User: The target is NinB protein: MDKQTFLLRNARILNNLKATLDTLSLSDEFPLQVTISDSSRTLPQNDKFHALCGDVSKQGIEWAGSTWKLPEWKCIFVSGHAKATGKEGQLIEGIEGEPVPLARESTARMSVKRMSSLIEYSQAWAVCQGVKLTETRYALNYYGHKI

The starting design is a 73-residue minibinder: DEFEREAEETIKFLEKNREKIEELGPDSPLAQYANYEMQTMLSKIFDKVDKEGKVSKRLLKRFFGSAMIYMEL

Structure prediction before any mutation:
Amino acid sequence: MDKQTFLLRNARILNNLKATLDTLSLSDEFPLQVTISDSSRTLPQNDKFHALCGDVSKQGIEWAGSTWKLPEWKCIFVSGHAKATGKEGQLIEGIEGEPVPLARESTARMSVKRMSSLIEYSQAWAVCQGVKLTETRYALNYYGHKI
Amino acid sequence: DEFEREAEETIKFLEKNREKIEELGPDSPLAQYANYEMQTMLSKIFDKVDKEGKVSKRLLKRFFGSAMIYMEL
């Protein structure tokens, strides 16, 4: 069957998902897979972040004593945001007390929520540096809808 | 310089293991450990920038070059 997507914003959509699940054919040989996660980042968010990094790059802003190209600015902002939000370099205690690396989302699989936070962080930093930001299509709400 | 030595060790580790990590996938223990080491070194880089204002461009370009696969930008 084709992939179906539900954005679980409210109880009505949740009930639609439940009703859909009730109609599924089950198979031991060819089981269906269900995954539940935060929404992944959207194309408008990717475009917004890319444009922001381009603005910073084109305007010759320095970081760490140098200027950088757009791909490096993406790294700089992602890393700075992870540090500022306490999401980097974490080990957690395993079952027997051993350190185990905390799994992290890649930037390609970053949630809408995390990506929105990254964009806000990066914009705030850029404005503080005097960057003139390109008019943006930052029209996504928390749930990834164009505003 | 201890910072530069640590950064170079991290870069070498990421470079050495890149091909195996691409084969094993992002959920492998080796990939998760490499990502942890990369993130730890990034934190130290930001601390050094905050404290001293500068880090070698040559070192950072090499670091970002080796780290980009782990960041997938």

Where do they meet?

Reply: The binder's second and third helices cover a mostly helical patch of NinB, including Cys75, Ile76 and Ser79, beside a loop carrying Trp63 and Trp68. Binder Phe46 and Phe64 lie against this surface, and binder Asp47 forms a salt bridge with target Lys83. All structures and binding effects here are model predictions, not experimental findings.

User: Call the best design so far the template. What does Y36F+T40D+E72D+L73F do to it?

Reply: Predicted binding is about the same, so the template stays. Binder Asp72 gains a salt bridge to target Arg41, and binder Gln39 a hydrogen bond to target Arg104. However, position 36 leaves target Gly89, Gln90 and Leu91, Asp40 finds no lasting partner, and position 73 loses target Thr107. Gains and losses may cancel.

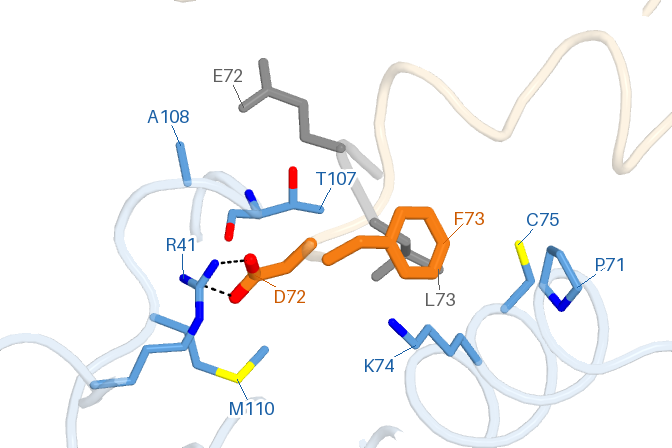
L73F and E72D near target Arg41, Lys74 and Thr107, with old side chains gray, new ones orange and target residues blue. In every panel, a dashed line is a polar contact in that particular model; the text counts only contacts that most of the models share.

User: What about Q32I+N35Y+Y36G+S43N, all in helix 2?

Reply: It performs on a par with the template in silico and is not kept. Binder Ile32 rests on target Pro101, and binder Tyr35 reaches target Arg104 and Glu105, hydrogen bonding to the latter's backbone. Possibly offsetting this, Gly36 gives up the tyrosine's packing, and Asn43 touches target Glu88 without serine's hydrogen bond.

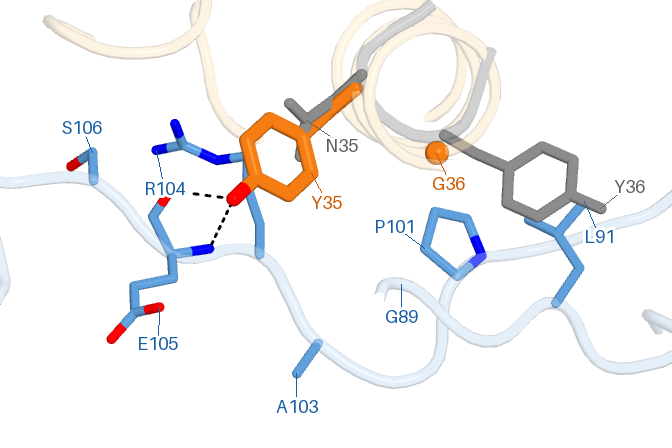
Y36G and N35Y near target Leu91, Pro101, Arg104 and Glu105.

User: And Q32R+Y36I+V49G+L73W?

Reply: This design is far less likely to bind, by the model, and cannot be placed reliably. Binder Val49 normally sits against target Trp63 and Ala64. Glycine removes that side chain and tends to loosen helices, a plausible cause, though the other replacements may contribute.

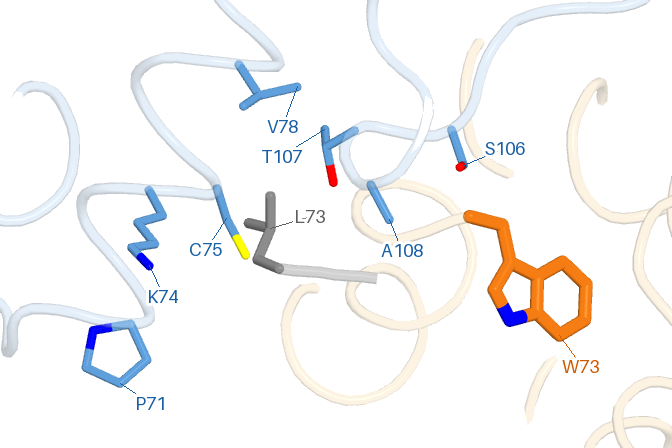
L73W overlaid on the template's pose, near target Lys74, Cys75 and Thr107.

User: What does Y36R do alone?

Reply: The modelled interaction hardly changes, and Tyr36 stays. The arginine lies against target Pro101 instead of Gly89, Gln90 and Leu91. Binder Gln39 gains a hydrogen bond to target Arg104, while binder Gly53 loses one to target Gly65. An aromatic ring seems optional at position 36.

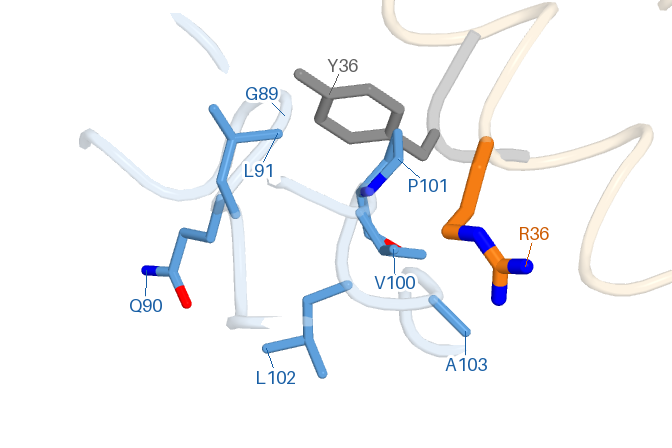
Y36R near target Gly89, Leu91 and Pro101.

User: How about K57L, in helix 3?

Reply: It is predicted to weaken binding greatly. Binder Lys57 lies along target Ser66 and Trp68 and hydrogen bonds to the backbone of target Thr67. With leucine, no dependable binding arrangement emerges. Its shorter side chain cannot donate that bond, so lysine's reach and polar tip probably matter.

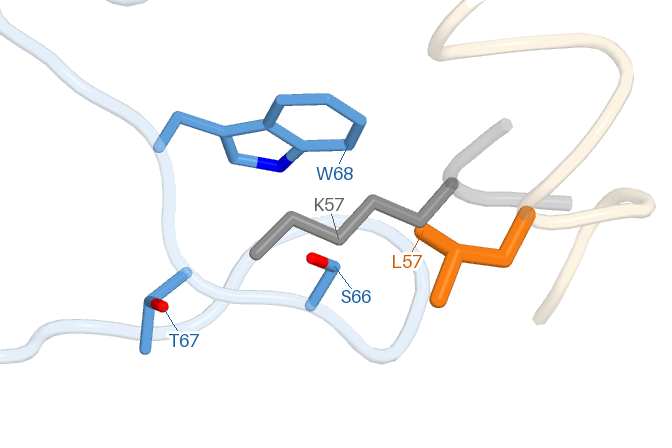
K57L beside target Ser66, Thr67 and Trp68.

User: And I45V, in helix 2?

Reply: Predicted binding holds level, leaving the template unchanged. Valine is one carbon smaller but still meets target Trp63, suggesting that either branched hydrophobic residue suits this ring. Binder Ser43 loses its hydrogen bond to target Glu88 at no evident cost.

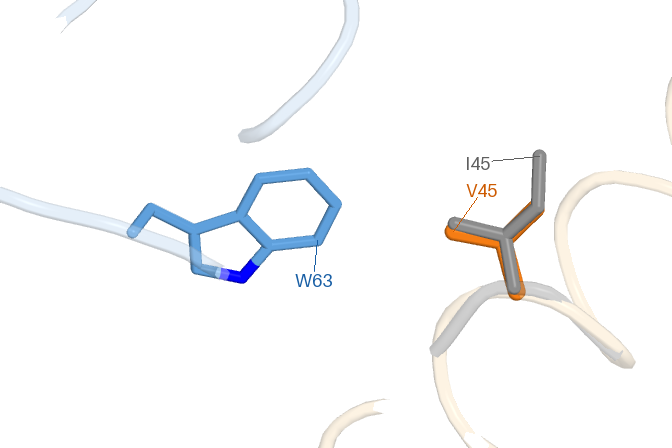
I45V beside target Trp63.

User: What happens with N35I+Y36F+F46L+R58K?

Reply: The design underperforms badly in silico, and its placement is uncertain. The template's Phe46 spans target Trp63, Ile76, Ser79, Gly80 and Lys83, a broad surface that leucine may cover poorly. With several replacements together, that remains an inference.

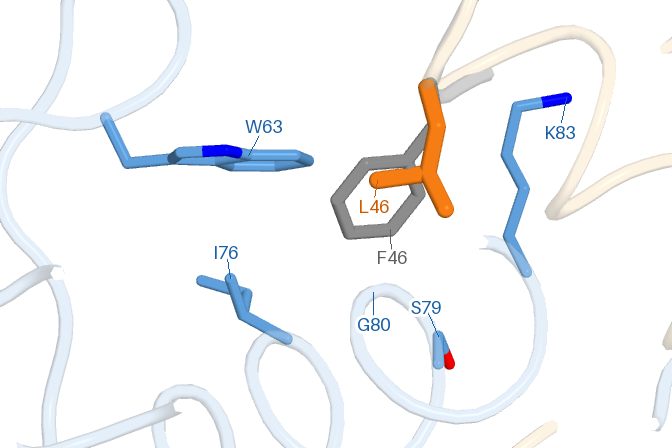
F46L among target Trp63, Ile76, Ser79 and Lys83.

User: And with Q32V+F46I+V55I+L73Y?

Reply: The modelled interaction gets much weaker, with no trustworthy arrangement to inspect. The binder's Phe46 ring again gives way to a smaller aliphatic group, which may be responsible. The design also alters loop residue Val55, whose backbone bonds to target Ala64, so the cause is not isolated.

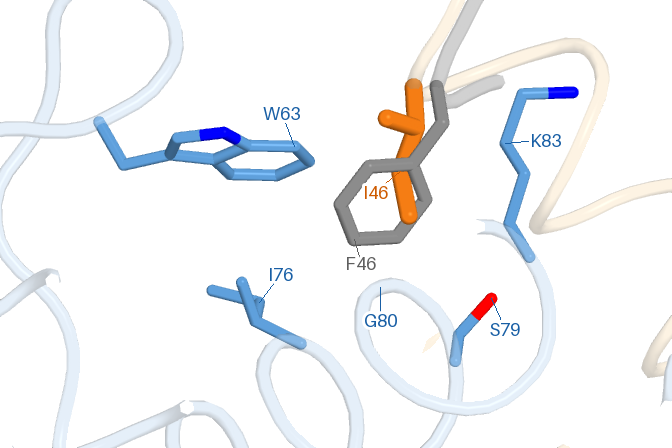
F46I among target Trp63, Ile76, Ser79 and Lys83.

User: How does V49L+K57T fare?

Reply: By the model, it is less likely to bind. Its new contacts cannot be read reliably. Leucine may crowd the spot Val49 fills beside target Trp63 and Ala64, while threonine, although polar, is probably too short to reproduce lysine's bond to target Thr67.

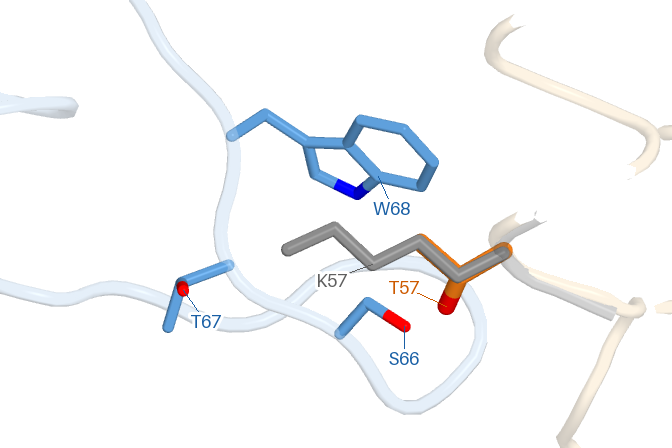
K57T overlaid on the template's pose, beside target Ser66, Thr67 and Trp68.

User: What about I45W+K54T+E72T+L73R?

Reply: These replacements are predicted to weaken binding sharply, and the binder finds no clear seat. Tryptophan may be too bulky where Ile45 meets target Trp63. Arginine also puts a charge where the terminal leucine rests on target Lys74, Cys75 and Thr107. Neither effect is separated from the rest.

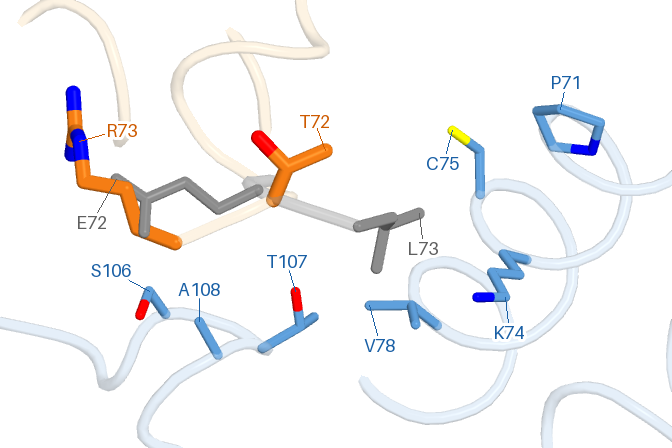
L73R and E72T overlaid on the template's pose, near target Lys74, Cys75 and Thr107.

User: And L42I, in helix 2?

Reply: This is predicted to strengthen binding, and Ile42 joins the template. Both isomers sit against target Ser79. Elsewhere, binder Phe46 loses target Ile76, binder Phe64 loses target Trp68, and binder Gly53 loses its backbone bond to target Gly65. The contacts do not explain the gain.

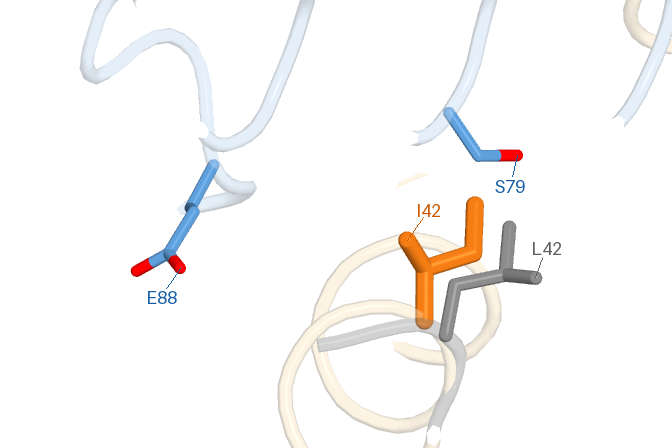
L42I near target Ser79 and Glu88.

User: What does R18K+N35I+Y36F+F46L do to this template?

Reply: The modelled interaction becomes far weaker. Binder Leu46 keeps target Trp63, Ser79 and Lys83 but loses Gly80, and binder Met71 parts from target Val78. Binder Phe36 still packs near target Leu91, while Lys18 and Ile35 make little or no contact. A new hydrogen bond from binder Gln39 to target Gly89 evidently does not compensate. Suspicion again falls on losing Phe46, without proof.

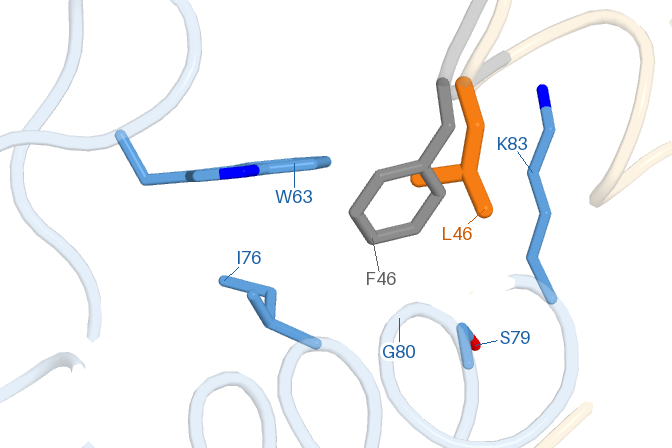
F46L beside target Trp63, Ser79, Gly80 and Lys83.

User: How about K54E, in the loop between helices 2 and 3?

Reply: It underperforms the template in silico. Lysine and glutamate both merely graze target Ala64 and Gly65, so contacts offer no explanation. Reversing the charge might affect the loop's shape or longer-range electrostatics.

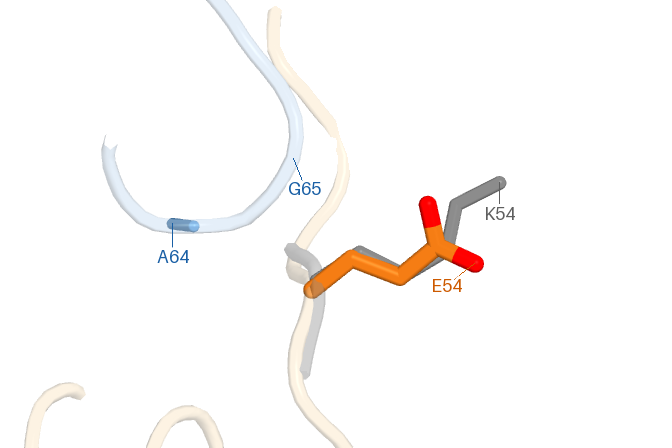
K54E near target Ala64 and Gly65.

User: And Y33I+G53Y?

Reply: Binding becomes much less likely, by the model, with no settled arrangement. Binder Tyr33 in helix 2 normally covers target Leu91 and Pro101, which isoleucine may not manage. Binder Gly53 may also allow a loop turn that tyrosine resists. Either replacement could be responsible.

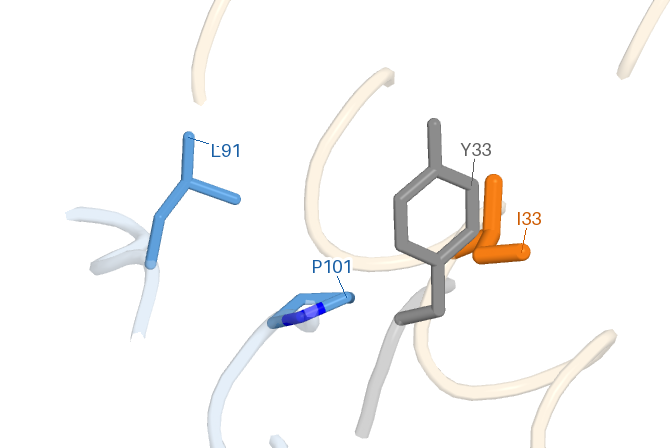
Y33I beside target Leu91 and Pro101.

User: What comes of P29E+R62L?

Reply: The modelled interaction gets stronger, and both replacements enter the template. Binder Glu29 in helix 2 brushes target Val100 and Pro101, where proline has no lasting contact. Position 62 in helix 3 stays off the target, but neighbouring Lys61 now leans on target Trp68. The benefit may be indirect, through helix shape or stability.

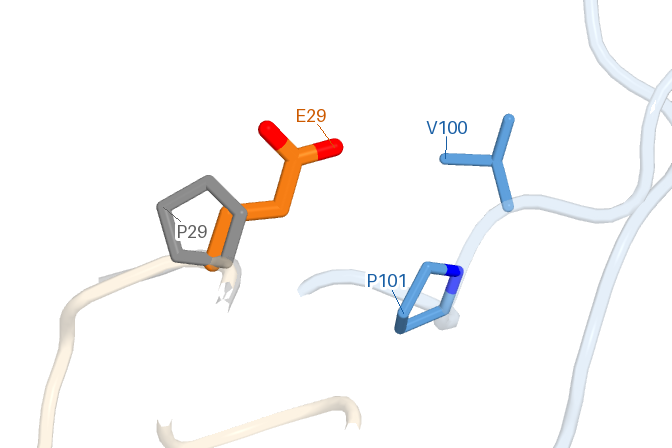
P29E near target Val100 and Pro101.

User: What about G53V+E72Q?

Reply: The pair is predicted to weaken binding substantially. In this template, binder Glu72 has a salt bridge to target Arg114, a backbone hydrogen bond to target Arg41, and packing against target Thr107 and Ala108. Neutral Gln72 only skims Thr107. In the binder's loop, Val53 makes no stable contact and Val55 loses its backbone bond to target Ala64. Both sites plausibly contribute.

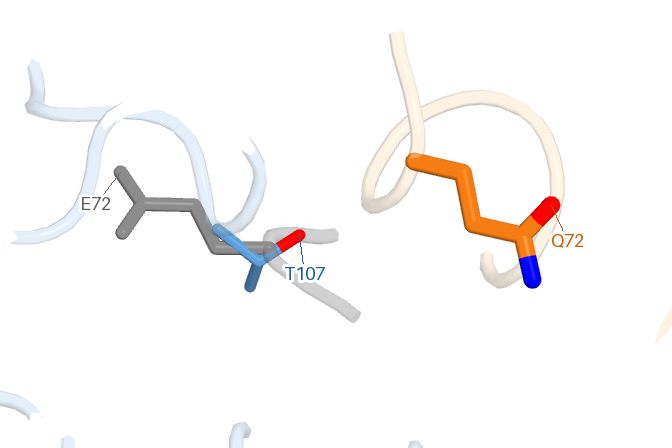
E72Q near target Thr107, with the old binder overlaid on the new pose.

User: And Y36R+K61R+M68E+Y70L?

Reply: In silico it underperforms by a wide margin, and its position on NinB is unresolved. Y36R alone is neutral on the starting design, which points toward the helix 3 replacements. Glutamate may suit target Pro71 and Cys75 less than nonpolar Met68 does. Binder Lys61 and Tyr70, which contact target Trp68 and Thr107 respectively, change too.

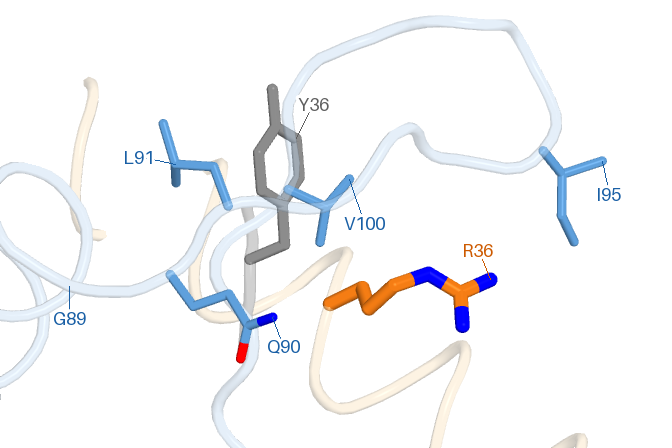
Y36R near target Gly89, Gln90 and Leu91.

User: How does I11L+K20A+Q32H+K51E fare?

Reply: It is more likely to bind, by the model, and becomes the template. Binder positions 11 and 20 in helix 1 and 51 in helix 2 have no persistent target contact, while position 32 trades packing on target Ala103 for a light touch on Pro101. The binder shifts: Phe46 regains target Ile76, and Phe63 meets target Trp63 and Ser79. This aromatic packing may outweigh the lost links from binder Asp27, Val55 and Lys57 to target Arg109, Ala64 and Ser66, respectively. No single replacement can take the credit.

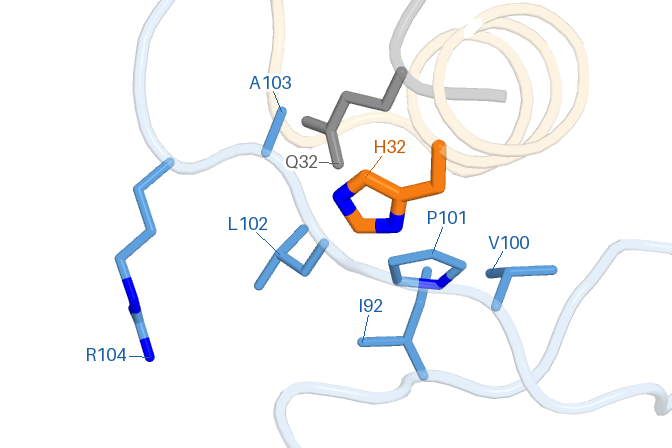
Q32H near target Pro101, Ala103 and Arg104.

User: Which design is best overall?

Reply: The one carrying I11L+K20A+P29E+Q32H+L42I+K51E+R62L, which far outperforms the starting design in silico and has a confidently predicted interface.

Its sequence is: DEFEREAEETLKFLEKNREAIEELGPDSELAHYANYEMQTMISKIFDKVDEEGKVSKRLLKLFFGSAMIYMEL

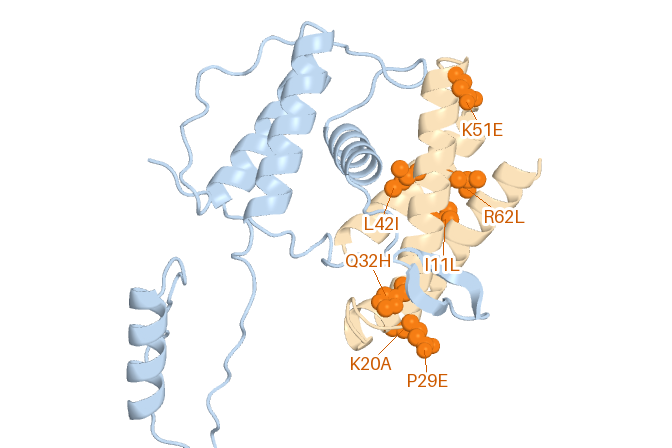
The final complex, with NinB pale blue, the binder pale orange and side chains that differ from the start as orange spheres.

User: So what does NinB want from a binder?

Reply: The predictions favor an aromatic core, with binder Phe46, Phe63 and Phe64 covering target Trp63 and the helix bearing Cys75, Ile76 and Ser79. Around it they favor medium-sized hydrophobic residues: binder Ile42 on target Ser79, binder Ile45, Val49 and Leu60 at target Trp63, and binder Met68 and Met71 around target Cys75. Polar contacts line the edges, with acidic Asp47 facing target Lys83 and backbone bonds from binder Gly53, Met71 and Leu73 to target Gly65, Ala108 and Ser106.

Single replacements argue for keeping binder Lys54 and Lys57, while position 36 accepts arginine and position 45 valine. Combined replacements suggest, less certainly, avoiding a smaller residue at 46, a larger one at 53, glycine at 49 or a charge at 68. The predicted gains come from a subtle change at 42 and from positions at or beyond the rim, with the aromatic core left intact.